A helical protein surface that mixes hydrophobic side chains with charged ones poses a double problem: a binder must cover the former without stranding the latter away from water or a partner. Here the surface belonged to a CMD domain protein from Alphaproteobacteria, and the starting design was a 90-residue minibinder.

Target sequence: MKNLFETTVLYLSGLNTSSETRKAIQNRSNIFIMSDAAEDAVLRPKEFGAFDHGMRAALAARIAFQNQEDGLAHKYLEGAGNFKKVANPSYKGETKDLKSILSFMDKVAKDTRNVVAEDITALKSAHVNDADIVRLAELNSFMAYQIRLITGLRLMKGAEDERDIA

Starting binder: MTEEEAKKEVDKILKKALKAFIEMMKLIFELFQDFEKDNKDFWDWLDDYEEEDNENVKEIKAIARIIKGLDDDDDDFDDFDLDDFEKLLN

Folding the sequences together gives this model.
């Protein structure tokens, strides 16, 4: 079993020594363990549909880069395999199908309220079926969750660090 | 795919995203409450803290200000209004 502080979120937040931040984390340890379980389910499912584990890792890295979580992005980039270009937010895709997929992922990640029916139609035209659209949306939602949790932990650590220095 | 079918898929995606966001922010702020028990200055520190070009920090700060605006009752975390989040998601 993975140690609580070896979970993706806590490892990447830099939290390892702060006494008050450590207490808050230990009171809510189930959050971090369940986050890693969700990571496995979203990024490495047995039944991956149209998006294999490499593509999922690359899309996760892409979203993390877009959110200035470079450590998280580099972690996921290691699993991207042949899809490393996808992790680069400036890469828009070389085929019509991939352009539609990346446009949808970027829009959901950055501009969720502006997702429209035409975005779904474009995905269907790119041969992404209903189940795979759901998989893309779930990956996006998980990344939004994971990134904000890392951000929250960093803020707690930052506050405690400034008190300790002062 | 019909236009109506595509609109239903958009609504489904948007509702899932909003629900996940609210659940996530509740968990983060529960962590903050536990942390604040031993760090009474945390909310003021957070309000003063600036991290340029980090929309997630700005988002967390904005939500914290809304929650502090409800701060005369601890129960306000449990009854958090979705409309307050819509202002932040602009």
């Amino acid at each position: 079993m993975k140690n609580l502080f070896e979970t993706t979120v806590l490892y990447l937040s830099g939290l390892n020594t702060s006494s008050e931040t450590r207490k808050a984390i230990q009171n809510r340890s189930n959050i971090f363990i369940m986050s890693d379980a969700a990571e496995d389910a979203v990024l490495r499912p047995k039944e991956f549909g149209a998006f294999d584990h490499g593509m999922r890792a690359a899309l996760a890295a892409r979203i993390a880069f877009q959110n200035q979580e470079d450590g998280l992005a580099h972690k996921y980039l290691e699993g991207a395999g042949n899809f490393k270009k996808v992790a680069n937010p400036s890469y828009k895709g070389e085929t019509k199908d991939l352009k539609s997929i990346l446009s949808f992922m970027d829009k959901v990640a950055k501009d969720t309220r502006n997702v429209v029916a035409e975005d779904i139609t474009a995905l269907k035209s790119a041969h992404v079926n209903d189940a795979d659209i759901v998989r893309l949306a779930e990956l996006n939602s998980f990344m939004a969750y994971q990134i904000r949790l890392i951000t929250g932990l960093r803020l707690m650590k930052g506050a405690e660090d400034e008190r300790d220095i002062a | 795919m019909t236009e109506e079918e595509a609109k239903k898929e958009v609504d489904k995606i948007l509702k899932k995203a909003l629900k996940a966001f609210i659940e996530m922010m509740k968990l983060i702020f529960e962590l903050f409450q536990d942390f604040e028990k031993d760090n009474k200055d945390f909310w003021d520190w957070l309000d003063d803290y600036e991290e340029e070009d980090n929309e997630n920090v700005k988002e967390i700060k904005a939500i914290a200000r809304i929650i502090k605006g409800l701060d005369d009752d601890d129960d306000d975390f449990d009854d958090f209004d979705l409309d307050d989040f819509e202002k932040l998601l602009n």

All structures were predicted, and every shift in binding was a computational model's judgment of those structures, not a measurement.

The first variant put glutamate in place of Asp78, a binder loop residue with no lasting contact with the target. As a result, predicted affinity was neither appreciably gained nor lost. Glu78 also found no partner, which probably explained the indifference, and the parent sequence was retained.

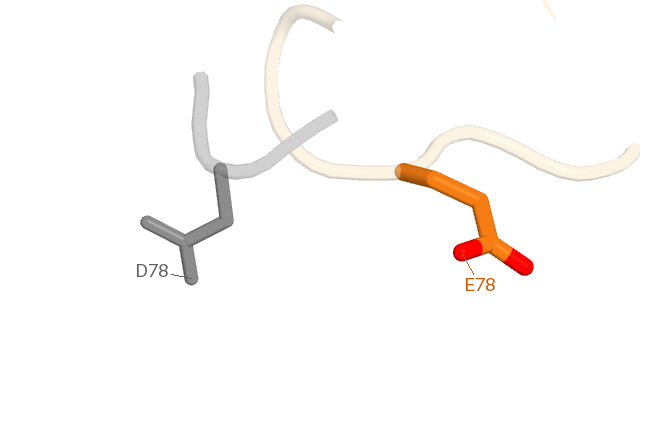
Glutamate (orange) in place of Asp78 (gray), with the old binder laid onto the new pose; target residues, elsewhere blue, are too distant to draw. In every panel, a dashed line is a polar contact in that particular model; the text follows the consensus of the predictions, so the two can differ.

Next came glutamine in place of Met1, which lay against target Ile120 and Lys124. Modelled affinity after the change was essentially unaltered. Gln1 held neither contact, suggesting that this terminal packing contributed little. Met1 stayed.

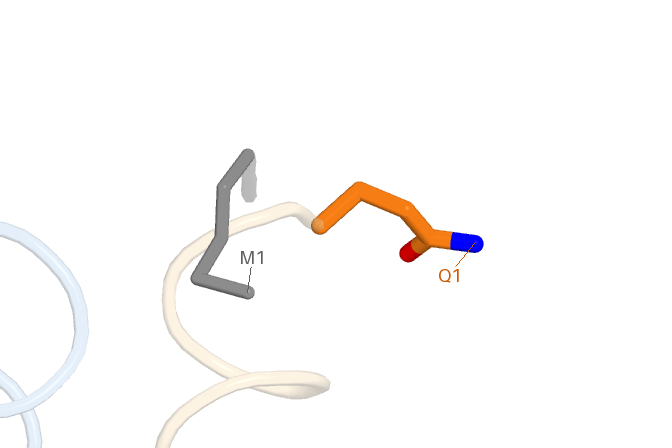
Glutamine in place of Met1, with the old binder laid onto the new pose and no target residue near enough to draw.

Aspartate was tried in place of Leu27, which touched target Ile31 from the binder's first helix. Binding rose, according to the model. Asp27 still met Ile31, and it also touched and hydrogen-bonded to target Tyr145. A carboxylate is a good acceptor for a tyrosine hydroxyl, and this pairing plausibly accounted for the gain. The change entered the parent sequence.

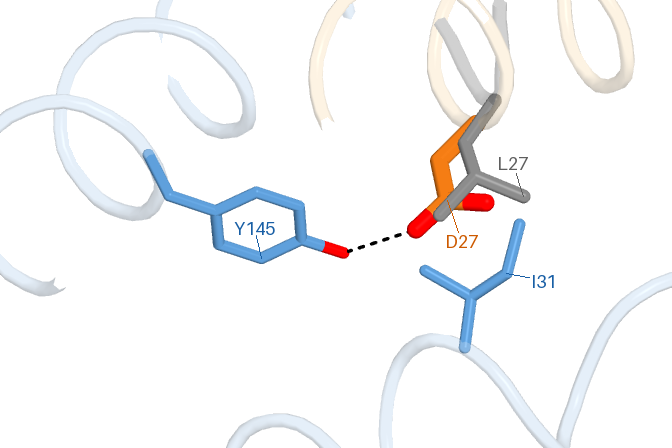
Aspartate in place of Leu27, with target Ile31 and Tyr145.

Methionine was then put in place of Glu9, which rested on target Ile120, close to the like charge of target Asp130. Compared with the parent sequence, this variant was predicted to bind better. Met9 lay against target Ile120, Asp130, Ile133 and Val134, so it probably both relieved repulsion and covered a hydrophobic patch. It was carried forward.

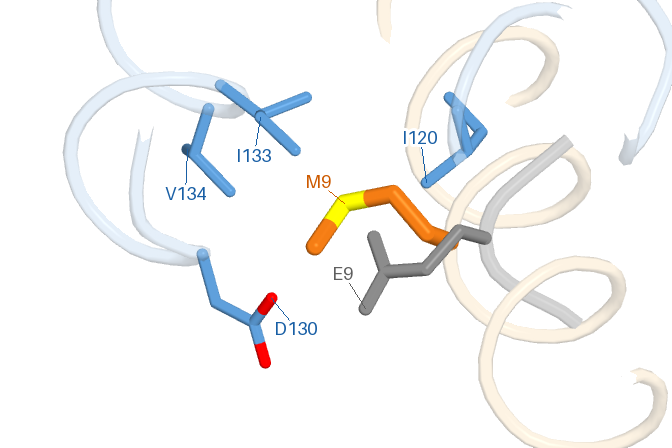
Methionine in place of Glu9, with target Ile120, Asp130, Ile133 and Val134.

Another variant had glutamine in place of Ala17, which only grazed target Thr112 and Ser141. The computed effect on binding was negligible. Gln17 reached target Val108, Thr112 and Ser141 and hydrogen-bonded to the serine, but these bonds may merely have repaid the cost of stripping water from the amide. The change was set aside.

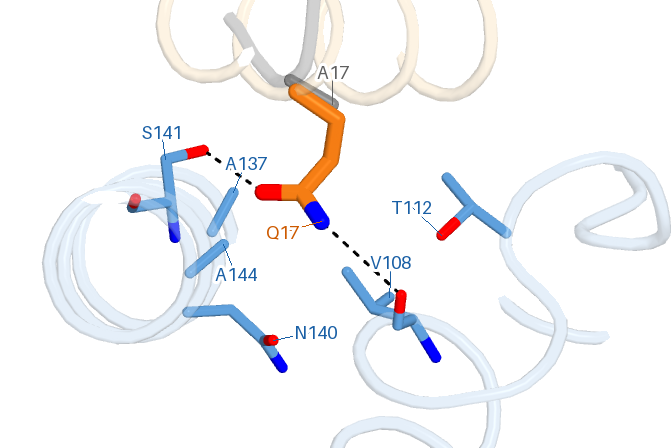
Glutamine in place of Ala17, with target residues including Val108, Thr112 and Ser141.

Three changes came together: glutamate in place of Met9, tryptophan in place of Phe35 and arginine in place of Trp45. Met9 had covered the patch around target Ile133; Phe35 had touched target Thr21, Met156 and Glu160; and Trp45 had lain along target Leu155, Gly158, Ala159 and Glu162. As a result of the changes, much predicted affinity was lost. The binder adopted a different pose, with Glu9 at target Met156, Trp35 scarcely engaged and Arg45 salt-bridged to target Asp130. Removing hydrophobic anchors at both ends of the site probably undid the original fit. The parent sequence stood.

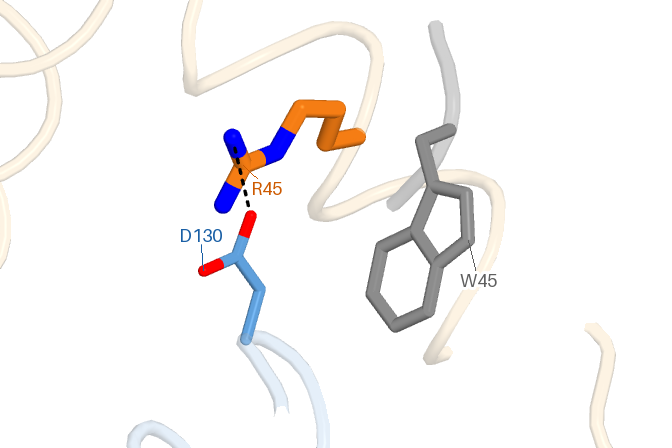
Arginine in place of Trp45, with target Asp130 and the old binder laid onto the new pose.

The next variant carried tyrosine in place of Met9, tryptophan in place of Phe42 and asparagine in place of Trp45. Phe42 had touched target Met156 and Ala159, while the other two held the patches just described. Expected affinity was greatly reduced. Tyr9 hydrogen-bonded to target Asp130 but gave up target Ile133 and Val134, Trp42 preserved the phenylalanine's contacts, and Asn45 had no stable partner. Lost packing at binder positions 9 and 45 was the likely cause, although their shares could not be separated. None was kept.

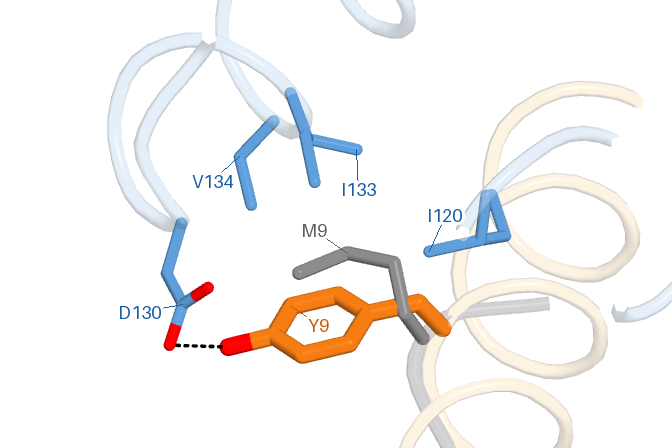
Tyrosine in place of Met9, with target Ile120, Asp130, Ile133 and Val134.

Threonine was tried in place of Leu14, which leaned on target Thr112. Binding held about steady in the model. Thr14 only brushed that residue, while binder Lys12 and Lys16 picked up target Val134, perhaps in compensation. Leu14 remained.

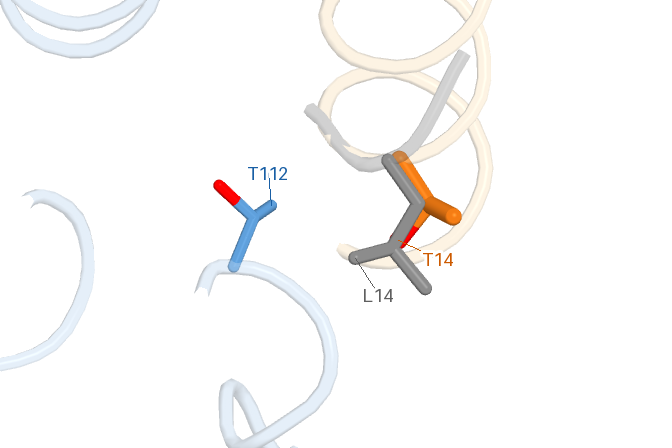
Threonine in place of Leu14, with target Thr112.

Serine was put in place of Ala17, the light contact with target Thr112 and Ser141. This variant was predicted to bind about as well as the parent sequence. Ser17 skimmed the same residues, apparently too short to engage them further, and was not adopted.

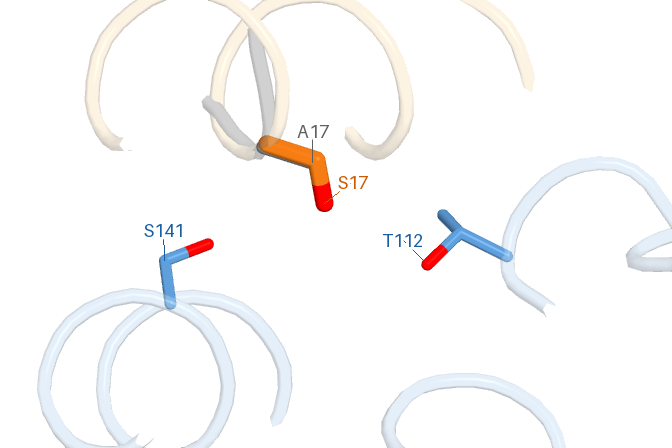
Serine in place of Ala17, with target Thr112 and Ser141.

Leucine in place of Ala17 was combined with tryptophan in place of Ile28 and tyrosine in place of Asn39. Beyond the alanine's glancing contacts, Ile28 had met target Arg148 and Leu149, and Asn39 had touched target Glu20 and hydrogen-bonded to target Arg163. The computed effect was strongly unfavorable. Yet Leu17 reached target Val108 and Ser141, Trp28 spread from target Leu149 to Met156, and Tyr39 bonded to the backbone of target Ala159. These contacts did not explain the loss, though three larger side chains may have strained the fit. The variant was discarded.

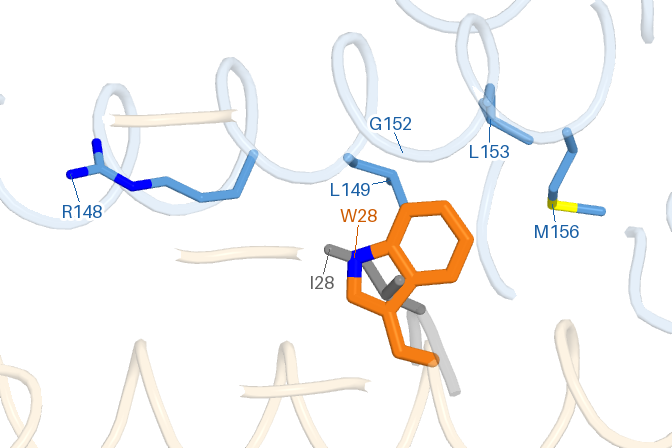
Tryptophan in place of Ile28, with target Arg148, Leu149, Gly152, Leu153 and Met156.

Another combination put asparagine in place of Lys16, methionine in place of Glu23 and tryptophan in place of Asn39. Lys16 had formed a salt bridge with target Glu138, Glu23 had touched target Tyr145, and Asn39 had bonded to target Arg163. Predicted affinity fell sharply as a result. The pose shifted, and none of the new residues kept a stable contact. The lost polar links may have helped align the binder, but no single change could be blamed, and none was retained.

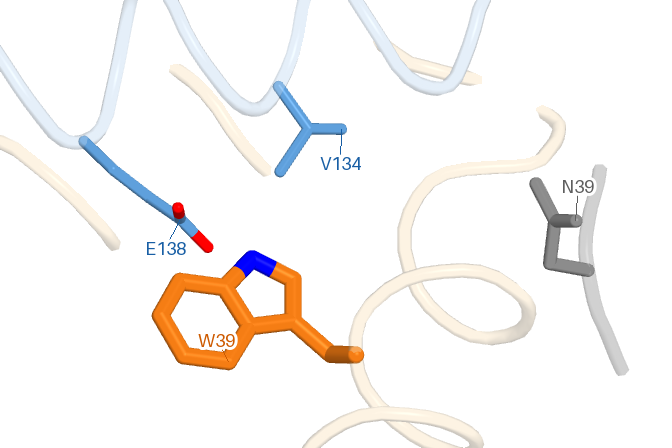
Tryptophan in place of Asn39, with target Val134 and Glu138 and the old binder laid onto the new pose.

Glutamine in place of Ala17 returned, alongside glutamine in place of Glu23 and alanine in place of Met24. Ala17 had grazed target Thr112 and Ser141, Glu23 had touched target Tyr145, and Met24 had met target Tyr145 and Arg148. Modelled affinity after these changes was improved. Gln17 hydrogen-bonded to the backbone of target Val108 and Ser141, Gln23 and Ala24 kept their predecessors' partners, and binder Phe21 and Met25 settled against target Arg148. Since Gln17 alone had made little difference, the smaller residue at position 24 may have let the helix seat better, though no variant isolated it. All three joined the parent sequence.

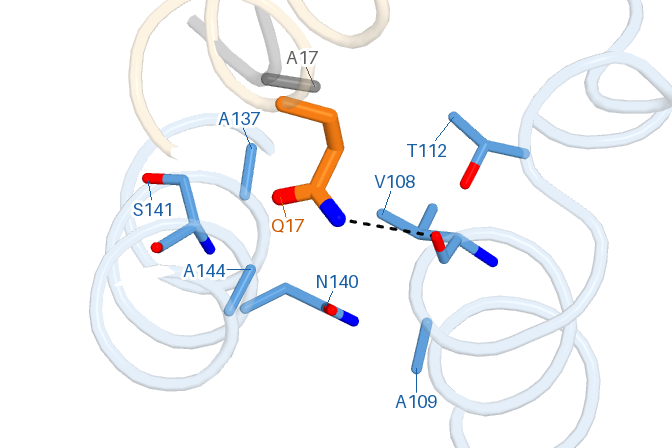
Glutamine in place of Ala17, with target residues including Val108, Ala109, Thr112 and Ser141.

Lysine was tried in place of Met9, with histidine in place of Asn39 and glutamine in place of Asp53. The old residues had respectively covered the patch around target Ile133, bonded to target Arg163 and brushed target Gln68. Binding dropped steeply, according to the model. The binder could not be placed reliably, so no new contacts could be assigned. A charge on the hydrophobic patch was one possible cause. The parent sequence was kept.

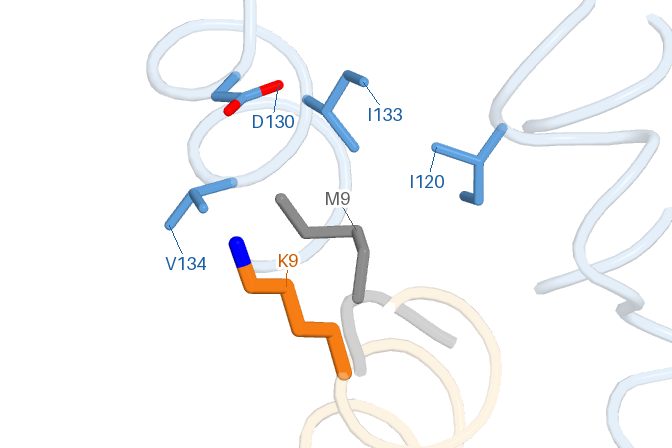
Lysine in place of Met9, with the variant laid onto the earlier pose beside target Ile120, Asp130, Ile133 and Val134.

A further variant had lysine in place of Ala6, glutamate in place of Gln23 and aspartate in place of Glu51. Ala6 had touched target Ala117 and Ile120, Gln23 had met target Tyr145, and Glu51 had formed a salt bridge with target Arg154. Beside the parent sequence, it was predicted to bind about equally well. Lys6 added a hydrogen bond to target Thr121, Glu23 stayed on the tyrosine, and the shorter Asp51 lost the bridge. The effects may have cancelled or each been small, and the changes were not adopted.

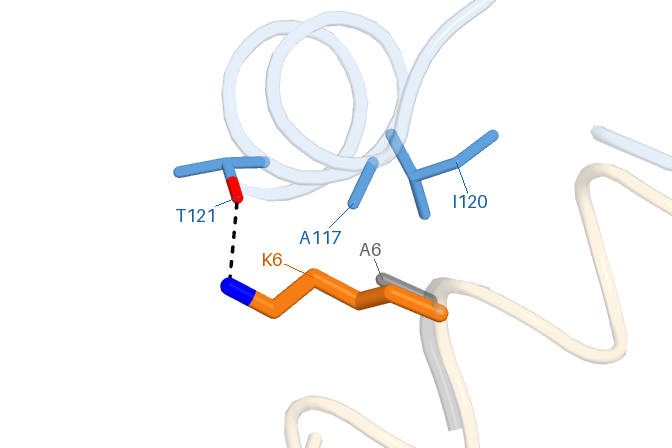
Lysine in place of Ala6, with target Ala117, Ile120 and Thr121.

Glycine was put in place of Ala20, which sat against target Ser141. The computed effect on binding was close to null. Gly20 made only faint contact with target Ser141 and Tyr145, while binder Lys16 gained a backbone hydrogen bond with that serine, possibly offsetting the missing methyl group. Ala20 stayed.

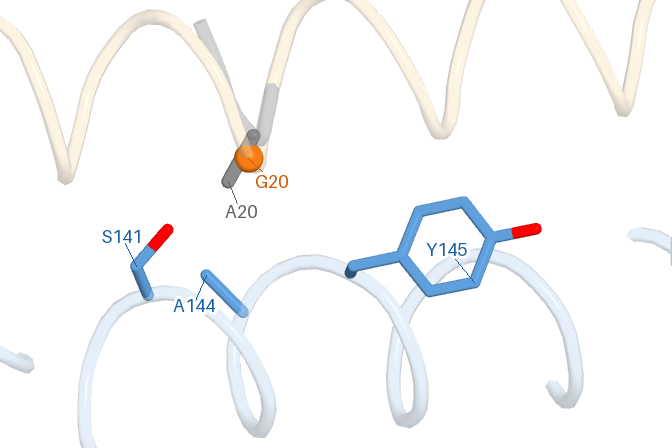
Glycine in place of Ala20, with target Ser141, Ala144 and Tyr145.

The best design therefore carried Met9, Gln17, Gln23, Ala24 and Asp27. It was predicted to bind far better than the starting design, through a confidently modelled interface.

Final binder: MTEEEAKKMVDKILKKQLKAFIQAMKDIFELFQDFEKDNKDFWDWLDDYEEEDNENVKEIKAIARIIKGLDDDDDDFDDFDLDDFEKLLN

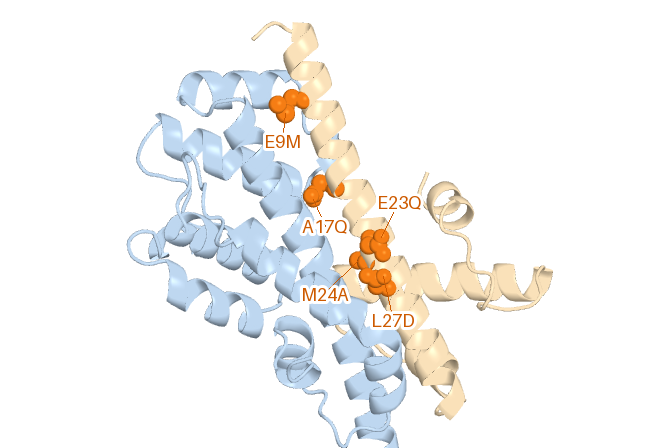
The final complex, with the target pale blue, the binder pale orange and the changed side chains as orange spheres.

Against this target, the predictions favored a flexible hydrophobic side chain at binder position 9, covering target Ile120, Ile133 and Val134, and a short hydrogen-bond acceptor at position 27, facing target Tyr145. They favored Gln17 when accompanied by Gln23 and the small Ala24, although a variant restoring Glu23 fared similarly. The best design also preserved binder Ile28, Leu31, Phe32, Phe35, Phe42 and Trp45 along the target helix bearing Leu155 and Met156, with polar links from binder Lys16 to target Glu138 and from binder Asn39 to target Arg163.

The predictions disfavored an acid at position 9, beside target Asp130. They also disfavored combinations that made position 45 polar or position 39 aromatic, though those changes were never examined alone. Added hydrogen bonds did not reliably raise predicted affinity, and the model preferred changes that matched the local chemistry while leaving the main hydrophobic anchors in place.